A tyrosine on a helix was the landmark of the site this nanobody faced on the RNA-binding protein KhpA. A histidine sat beside it, and just past the helix came a loop bearing two aspartates, followed by a proline.

Target sequence: MRDLTELVHYIAASMVDDPSQVRVSVRRGPETTYLIHVAPGEEGRVIGRQGRIIQAIRTVARTVAEPRSRVQVDVAAPKKAA

Starting nanobody: QVQLVESGGGLVQAGGSLRLSCAASGFDFSRTFMYWYRQAPGKEREWVAAILLDEDDTRYADSVKGRFTISRDNAKNTVYLQMNSLKPEDTAVYYCNVNIFDDDGDQYDYWGQGTQVTVSA

Here is the predicted structure of the unmutated complex.
Amino acid sequence: MRDLTELVHYIAASMVDDPSQVRVSVRRGPETTYLIHVAPGEEGRVIGRQGRIIQAIRTVARTVAEPRSRVQVDVAAPKKAA
Amino acid sequence: QVQLVESGGGLVQAGGSLRLSCAASGFDFSRTFMYWYRQAPGKEREWVAAILLDEDDTRYADSVKGRFTISRDNAKNTVYLQMNSLKPEDTAVYYCNVNIFDDDGDQYDYWGQGTQVTVSA
């Protein structure tokens, strides 16, 4: 669990300009969801054109995950400007 | 036990330079990202610089780009902030920071006690 969270965090932090705001929250349930938070306006850097970056992250995460575990990786919705 | 100790702060004239150090212990320093933050009186703490695992992989807040350089020495478990062309706006307490994952995958921030930097006009 820790290793997969750190892997997702490392990949996301490598894609952004402000890595200090990258967080990965873990939601447990029938599947484990890793939710990536980034600085406002940097979500597209982790999603990538046509979702290609986030899909690659999902593929890597599922490859590393336990065979019986169900894993989702998502990017948190942008926080609206005040 | 995670410990971060900043040093190197002081009083300097605008246009001057300072080098901050942060000695780290209690975690695997070479496998973590390291950060500098600062907090001016009455303001929120703000991110200044980051260094990832590759010593060439550095990131900076726009307000310090081209003036500040973050570096690390993994043999000494130390991260540095070279601050050049200092401005009165850089006056703040500077903090070293590390973000570490626990066994459950939760992230925790650890902070040093800070070092004061004062830039006179």
């Amino acid at each position: 669990m820790r290793d997969l969270t750190e892997l997702v965090h490392y990949i996301a932090a490598s894609m952004v300009d402000d890595p200090s705001q990258v967080r990965v929250s873990v939601r447990r349930g029938p599947e484990t969801t890793y939710l990536i938070h980034v600085a406002p306006g940097e979500e597209g850097r982790v999603i990538g054109r046509q979702g290609r970056i986030i899909q690659a992250i999902r593929t890597v995460a599922r490859t590393v995950a336990e065979p019986r575990s169900r894993v989702q990786v998502d990017v948190a919705a942008p926080k609206k400007a005040a | 036990q995670v410990q971060l100790v900043e040093s190197g702060g002081g009083l300097v004239q605008a246009g001057g330079s300072l080098r901050l150090s942060c000695a780290a212990s209690g975690f695997d320093f070479s496998r973590t990202f390291m950060y500098w933050y600062r907090q001016a009186p009455g303001k929120e703490r703000e991110w200044v610089a980051a260094i990832l695992l590759d010593e060439d992989d550095t990131r900076y807040a726009d307000s310090v780009k081209g003036r500040f350089t973050i570096s690390r020495d993994n043999a000494k478990n130390t991260v540095y902030l070279q601050m050049n062309s200092l401005k009165p706006e850089d006056t703040a307490v500077y903090y070293c920071n590390v973000n570490i994952f626990d066994d459950d995958g939760d992230q925790y921030d650890y902070w040093g006690q800070g070092t004061q930097v004062t830039v006179s006009a």

None of these binders was made or tested, so every structure and binding effect here is a prediction. Numbering runs sequentially along each chain, without an antibody scheme. Residues named below with numbers up to 28 are the target's, and the rest are the binder's.

In the starting model, CDR1 and CDR2 covered the landmark Tyr10, Ala13 and Pro19, while framework Trp47 lay against Asp18, Pro19 and Ser20. CDR3 spanned the helix around His9 and the strand carrying Arg23. Each variant was built on the running best, initially this design.

The first variant was F101Y+D104T, in CDR3. Phe101 had rested on Thr5, Glu6 and His9 and hydrogen-bonded through its backbone to Arg2, as Asp104 had to Arg28. In the prediction, this variant seemed to bind less strongly than the running best. It had no reliable docking position, leaving the cause unclear.

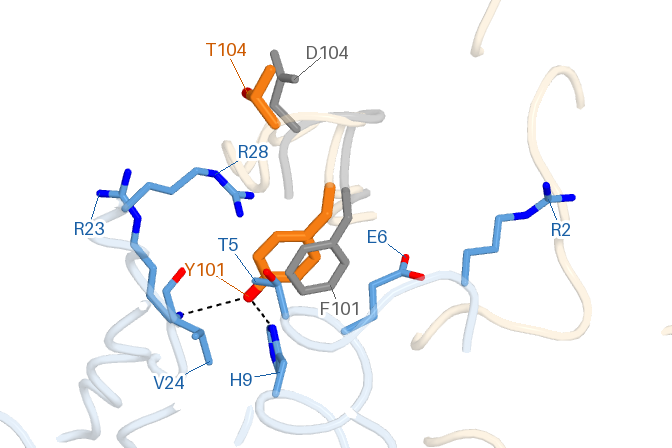
F101Y+D104T near target Arg2, Thr5, Glu6, His9 and Arg28, with old side chains gray, new ones orange and target residues blue. Dashes in these pictures mark polar contacts in a single prediction; the text goes by what most predictions agree on, which may be fewer bonds.

L53P+D102S+D109P changed CDR2's Leu53, which touched Tyr10, and two CDR3 residues: Asp102, which grazed Arg2, and Asp109, which formed a salt bridge with Arg23. Predicted affinity improved, and all three edits were carried forward. Pro53 still met Tyr10, Ser102 grazed Arg2, and Pro109 gave up the salt bridge. Nearby, Leu52 shifted from Pro19 to Ser14. Prolines restrict the backbone and may have steadied the loops, though no edit could be credited alone.

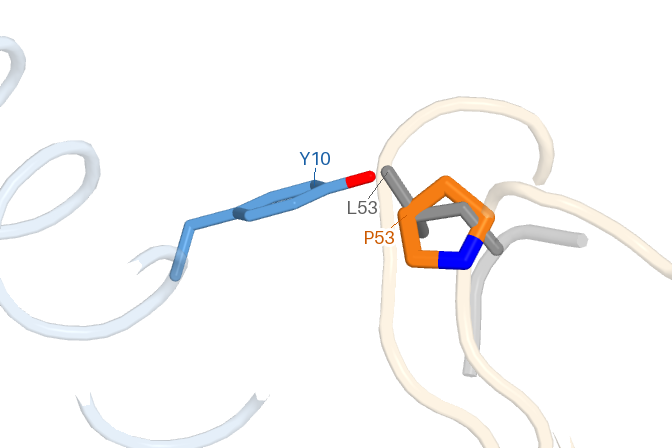
L53P beside target Tyr10.

F33S replaced a CDR1 ring that lay against Tyr10, Ala13 and Pro19. The edit rendered the modelled binder far less potent at binding. No dependable pose emerged, and a small polar serine probably left this hydrophobic patch poorly covered.

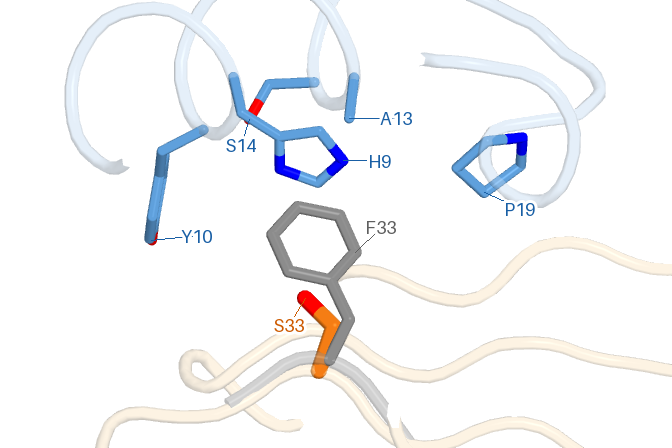
F33S overlaid on the earlier pose, near target Tyr10, Ala13 and Pro19.

F33Y+R59F+F101I altered that same ring, the Phe101 ring on the helix, and CDR2's Arg59, which hydrogen-bonded to the backbone of Ser14 and Val16 while touching Asp17 and Pro19. The variant was predicted to bind far less strongly than the running best. Its placement was uncertain. Phenylalanine's side chain cannot donate arginine's hydrogen bonds, one plausible cause among three.

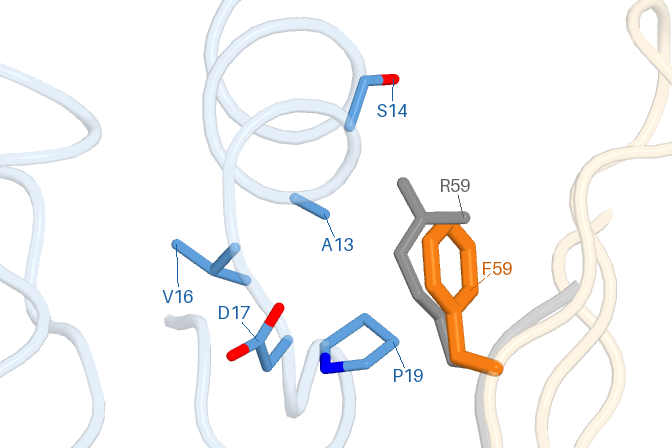
R59F overlaid on the earlier pose, near target Ser14, Val16, Asp17 and Pro19.

Next came Y35F+F101Y+Q107L. CDR1's Tyr35 had covered Pro19 and Ser20, Phe101 had touched Arg2, Thr5, Glu6 and His9, and CDR3's Gln107 had hydrogen-bonded to His9. Computed affinity was about maintained, and the edits were not kept. Phe35 held the same contacts without a hydroxyl. Leu107 only brushed His9 and Val22, while Tyr101 hydrogen-bonded to His9 and the Val24 backbone, perhaps offsetting the lost glutamine bond.

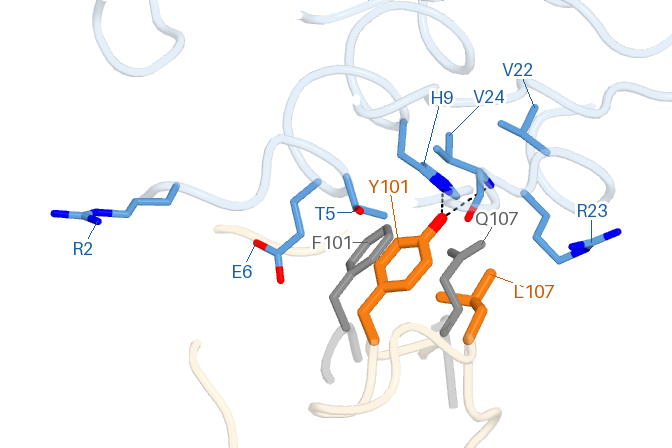
F101Y+Q107L among target Thr5, His9, Val22 and Val24.

D54Y+R59M changed CDR2's Asp54, which had no lasting target contact, and Arg59, the partner of the Ser14 and Val16 backbone. The pair made the binder far less potent in the prediction. The complex could not be placed reliably. Methionine is long and flexible like arginine, but probably could not replace its charged, hydrogen-bonding tip.

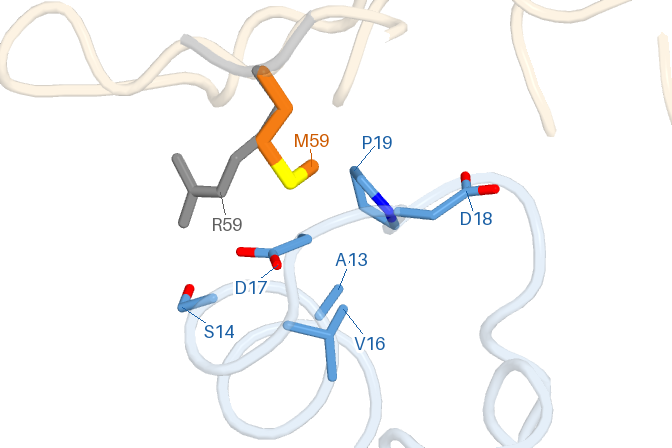
R59M overlaid on the earlier pose, near target Ser14, Val16, Asp17 and Pro19.

D54M+N99Y paired that unengaged aspartate with CDR3's Asn99, which only skimmed Arg23. The modelled variant appeared to bind less strongly than the running best. Met54 found no steady partner, while Tyr99 lay against Arg23 and hydrogen-bonded to it. Gln107 lost its bond to His9, so the new contact may have come at a neighbour's expense.

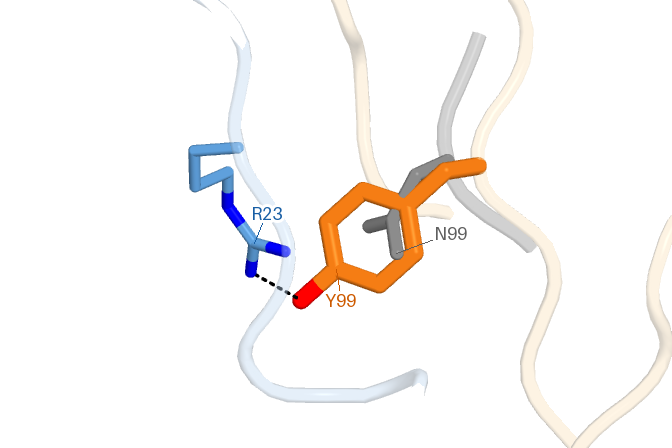
N99Y beside target Arg23.

L52F enlarged a CDR2 leucine that touched Ser14. Predicted affinity rose, and the variant became the running best. Phe52 reached across Tyr10, Ala13 and Ser14. Small residues such as alanine and serine leave room on a helix face, and a flat ring probably filled it well. That apparently outweighed the loss of contacts between Phe33 and Pro19, Arg59 and Asp17, and Gln107 and His9.

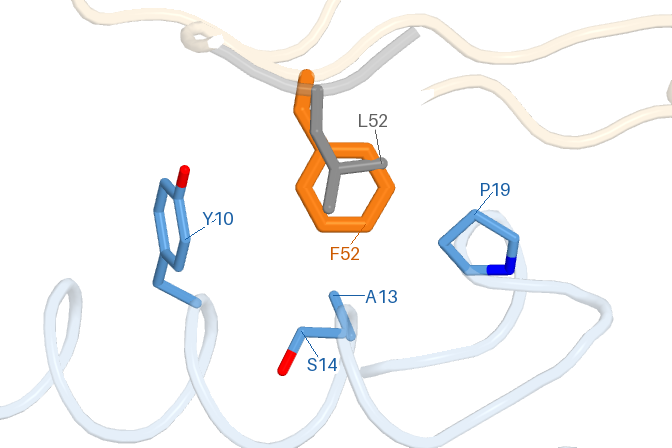
L52F with target Tyr10, Ala13, Ser14 and Pro19.

R59I+F101N replaced the arginine bonded to Ser14 and Val16 and the ring covering Arg2, Thr5, Glu6 and His9. These edits rendered the modelled binder far less potent. No trustworthy arrangement was found. Removing hydrogen-bond donors at one site and hydrophobic surface at the other could each have contributed.

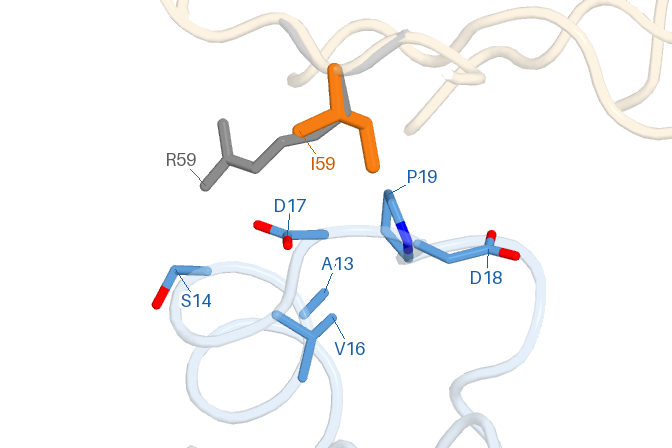
R59I overlaid on the earlier pose, near target Ser14, Val16 and Pro19.

R59K+F101Q revisited the same contacts, this time retaining the positive charge. This variant was expected to bind far less strongly than the running best. Lys59 kept the bonds to Ser14 and Val16, but Gln101 traded the ring's helix contacts for a hydrogen bond to the Val24 backbone, and Asp104 lost Arg28. The missing ring was a likely cause, although lysine could not be cleared.

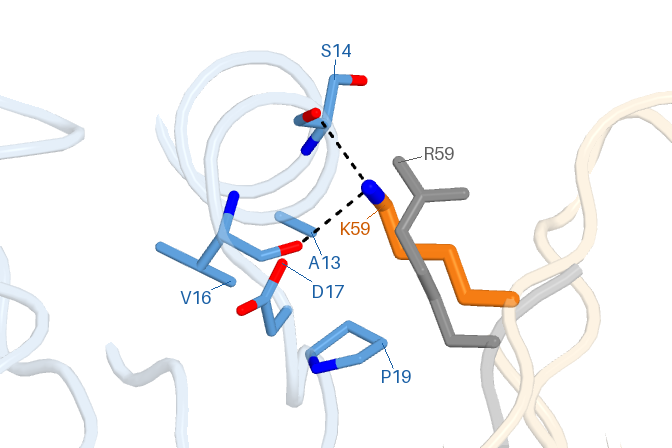
R59K near target Ser14, Val16 and Pro19.

F52I exchanged the ring spanning Tyr10, Ala13 and Ser14 for a branched aliphatic side chain. Computed affinity worsened sharply. The model settled on no clear pose. Hydrophobicity alone seemed insufficient here: isoleucine is shorter and branches beside the backbone, which may have prevented a close fit.

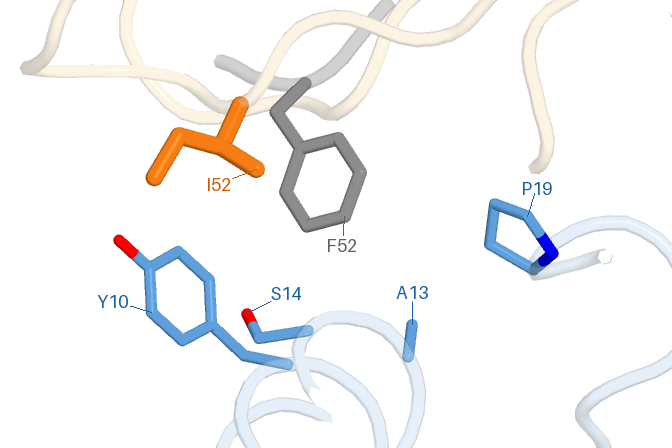
F52I with target Tyr10, Ala13, Ser14 and Pro19.

F33G removed the side chain that by then touched His9, Tyr10 and Ala13. It left the binder far less potent in the prediction. As with serine, docking was uncertain, suggesting again that this position needed hydrophobic bulk. Glycine may also have loosened CDR1.

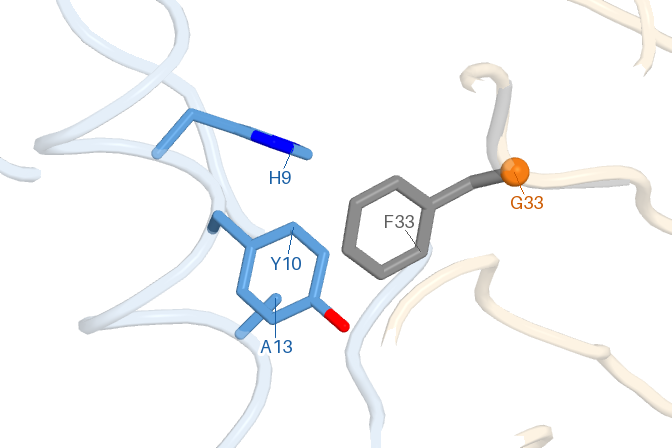
F33G overlaid on the earlier pose, near target His9, Tyr10 and Ala13.

F33I+D104S changed the same ring along with Asp104, whose backbone bonded to Arg28. In the model, the variant seemed to bind more strongly than the running best, and both edits were kept. Ile33 touched only Tyr10, and Ser104 retained the backbone bond. Phe52 gained Pro19 as Ala50 lost it, Arg59 regained Asp17, Phe101 left Arg2, and Gly105's backbone bonded to Asp3. A compact hydrophobic residue may have let its neighbours settle, though serine could share the credit.

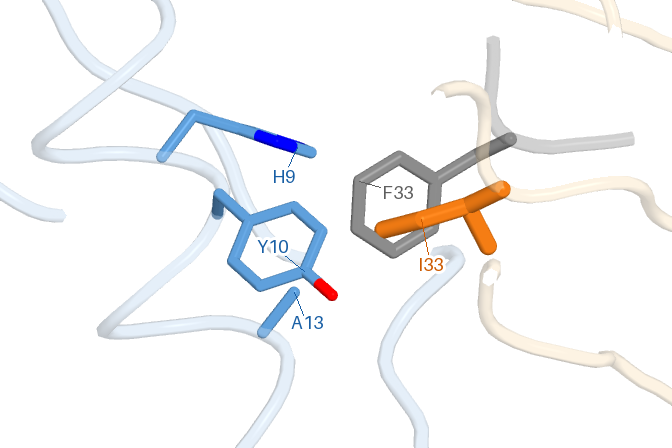
F33I beside target His9, Tyr10 and Ala13.

P53F+Q107D replaced the proline against Tyr10 and a glutamine that lightly touched His9, Val22 and Arg23. Predicted affinity worsened. Phe53 stayed on Tyr10 and added a hydrogen bond through its own backbone, Asp107 scarcely reached Arg23, and Gly105 lost Asp3. No salt bridge formed, and giving up proline's rigidity may have been costly.

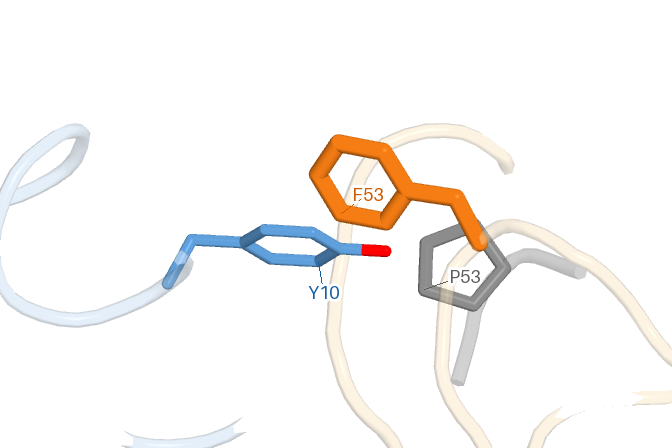
P53F beside target Tyr10.

F101L+G105Y changed two CDR3 residues, the ring on Thr5, Glu6 and His9 and the glycine bonded to Asp3. Together they rendered the modelled binder far less potent. There was no convincing pose to inspect. Leucine may have covered the helix poorly, or tyrosine may have distorted the loop.

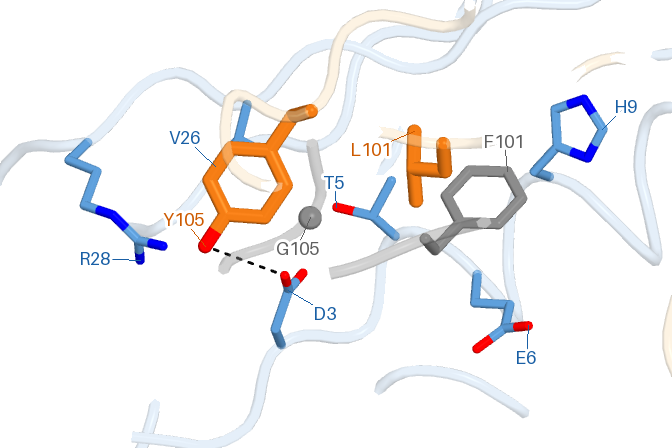
F101L+G105Y near target Asp3, Thr5, Glu6, His9 and Arg28.

T32N+Q107R altered CDR1's Thr32, which had no stable contact, and the glutamine skirting His9, Val22 and Arg23. The variant was predicted to bind more strongly than the running best, and replaced it. Asn32 remained unengaged, Arg107 lay against Arg23 despite their like charges, and Gly105 lost Asp3. Arginines can stack, but these contacts did not clearly explain the gain.

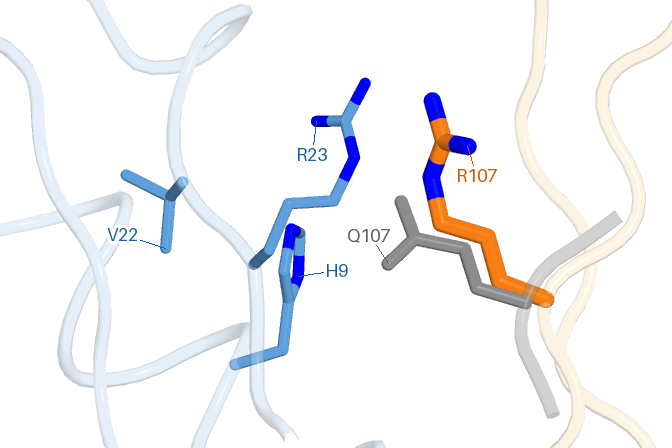
Q107R near target His9, Val22 and Arg23.

That variant was the best overall, with predicted binding far better than the start's and a confidently modelled interface. It carried T32N+F33I+L52F+L53P+D102S+D104S+Q107R+D109P.

Final nanobody: QVQLVESGGGLVQAGGSLRLSCAASGFDFSRNIMYWYRQAPGKEREWVAAIFPDEDDTRYADSVKGRFTISRDNAKNTVYLQMNSLKPEDTAVYYCNVNIFSDSGDRYPYWGQGTQVTVSA

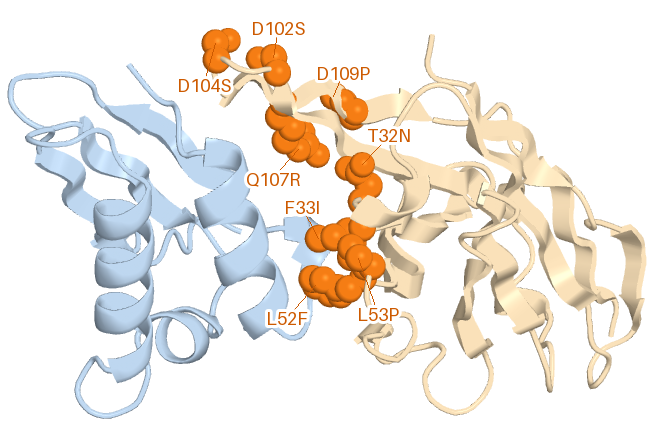
The final complex, with the target pale blue, the binder pale orange and side chains that differ from the start as orange spheres.

The predictions favored hydrophobic cover for the target's Tyr10, Ala13, Ser14 and Pro19. On the binder, that meant phenylalanine at 52 over leucine or isoleucine, and isoleucine or phenylalanine at 33, avoiding serine and glycine. Pro53 sat alongside, while Tyr35 and Trp47 covered Pro19 and Ser20.

They also favored keeping Arg59 to hydrogen-bond to the target backbone at the helix's end, and an aromatic ring at 101 against Thr5 and His9. Every variant that gave up either fared far worse, though always with other edits present. Near the target's Arg23, simple charge matching was a poor guide, and across the site a new hydrogen bond did not guarantee stronger predicted binding.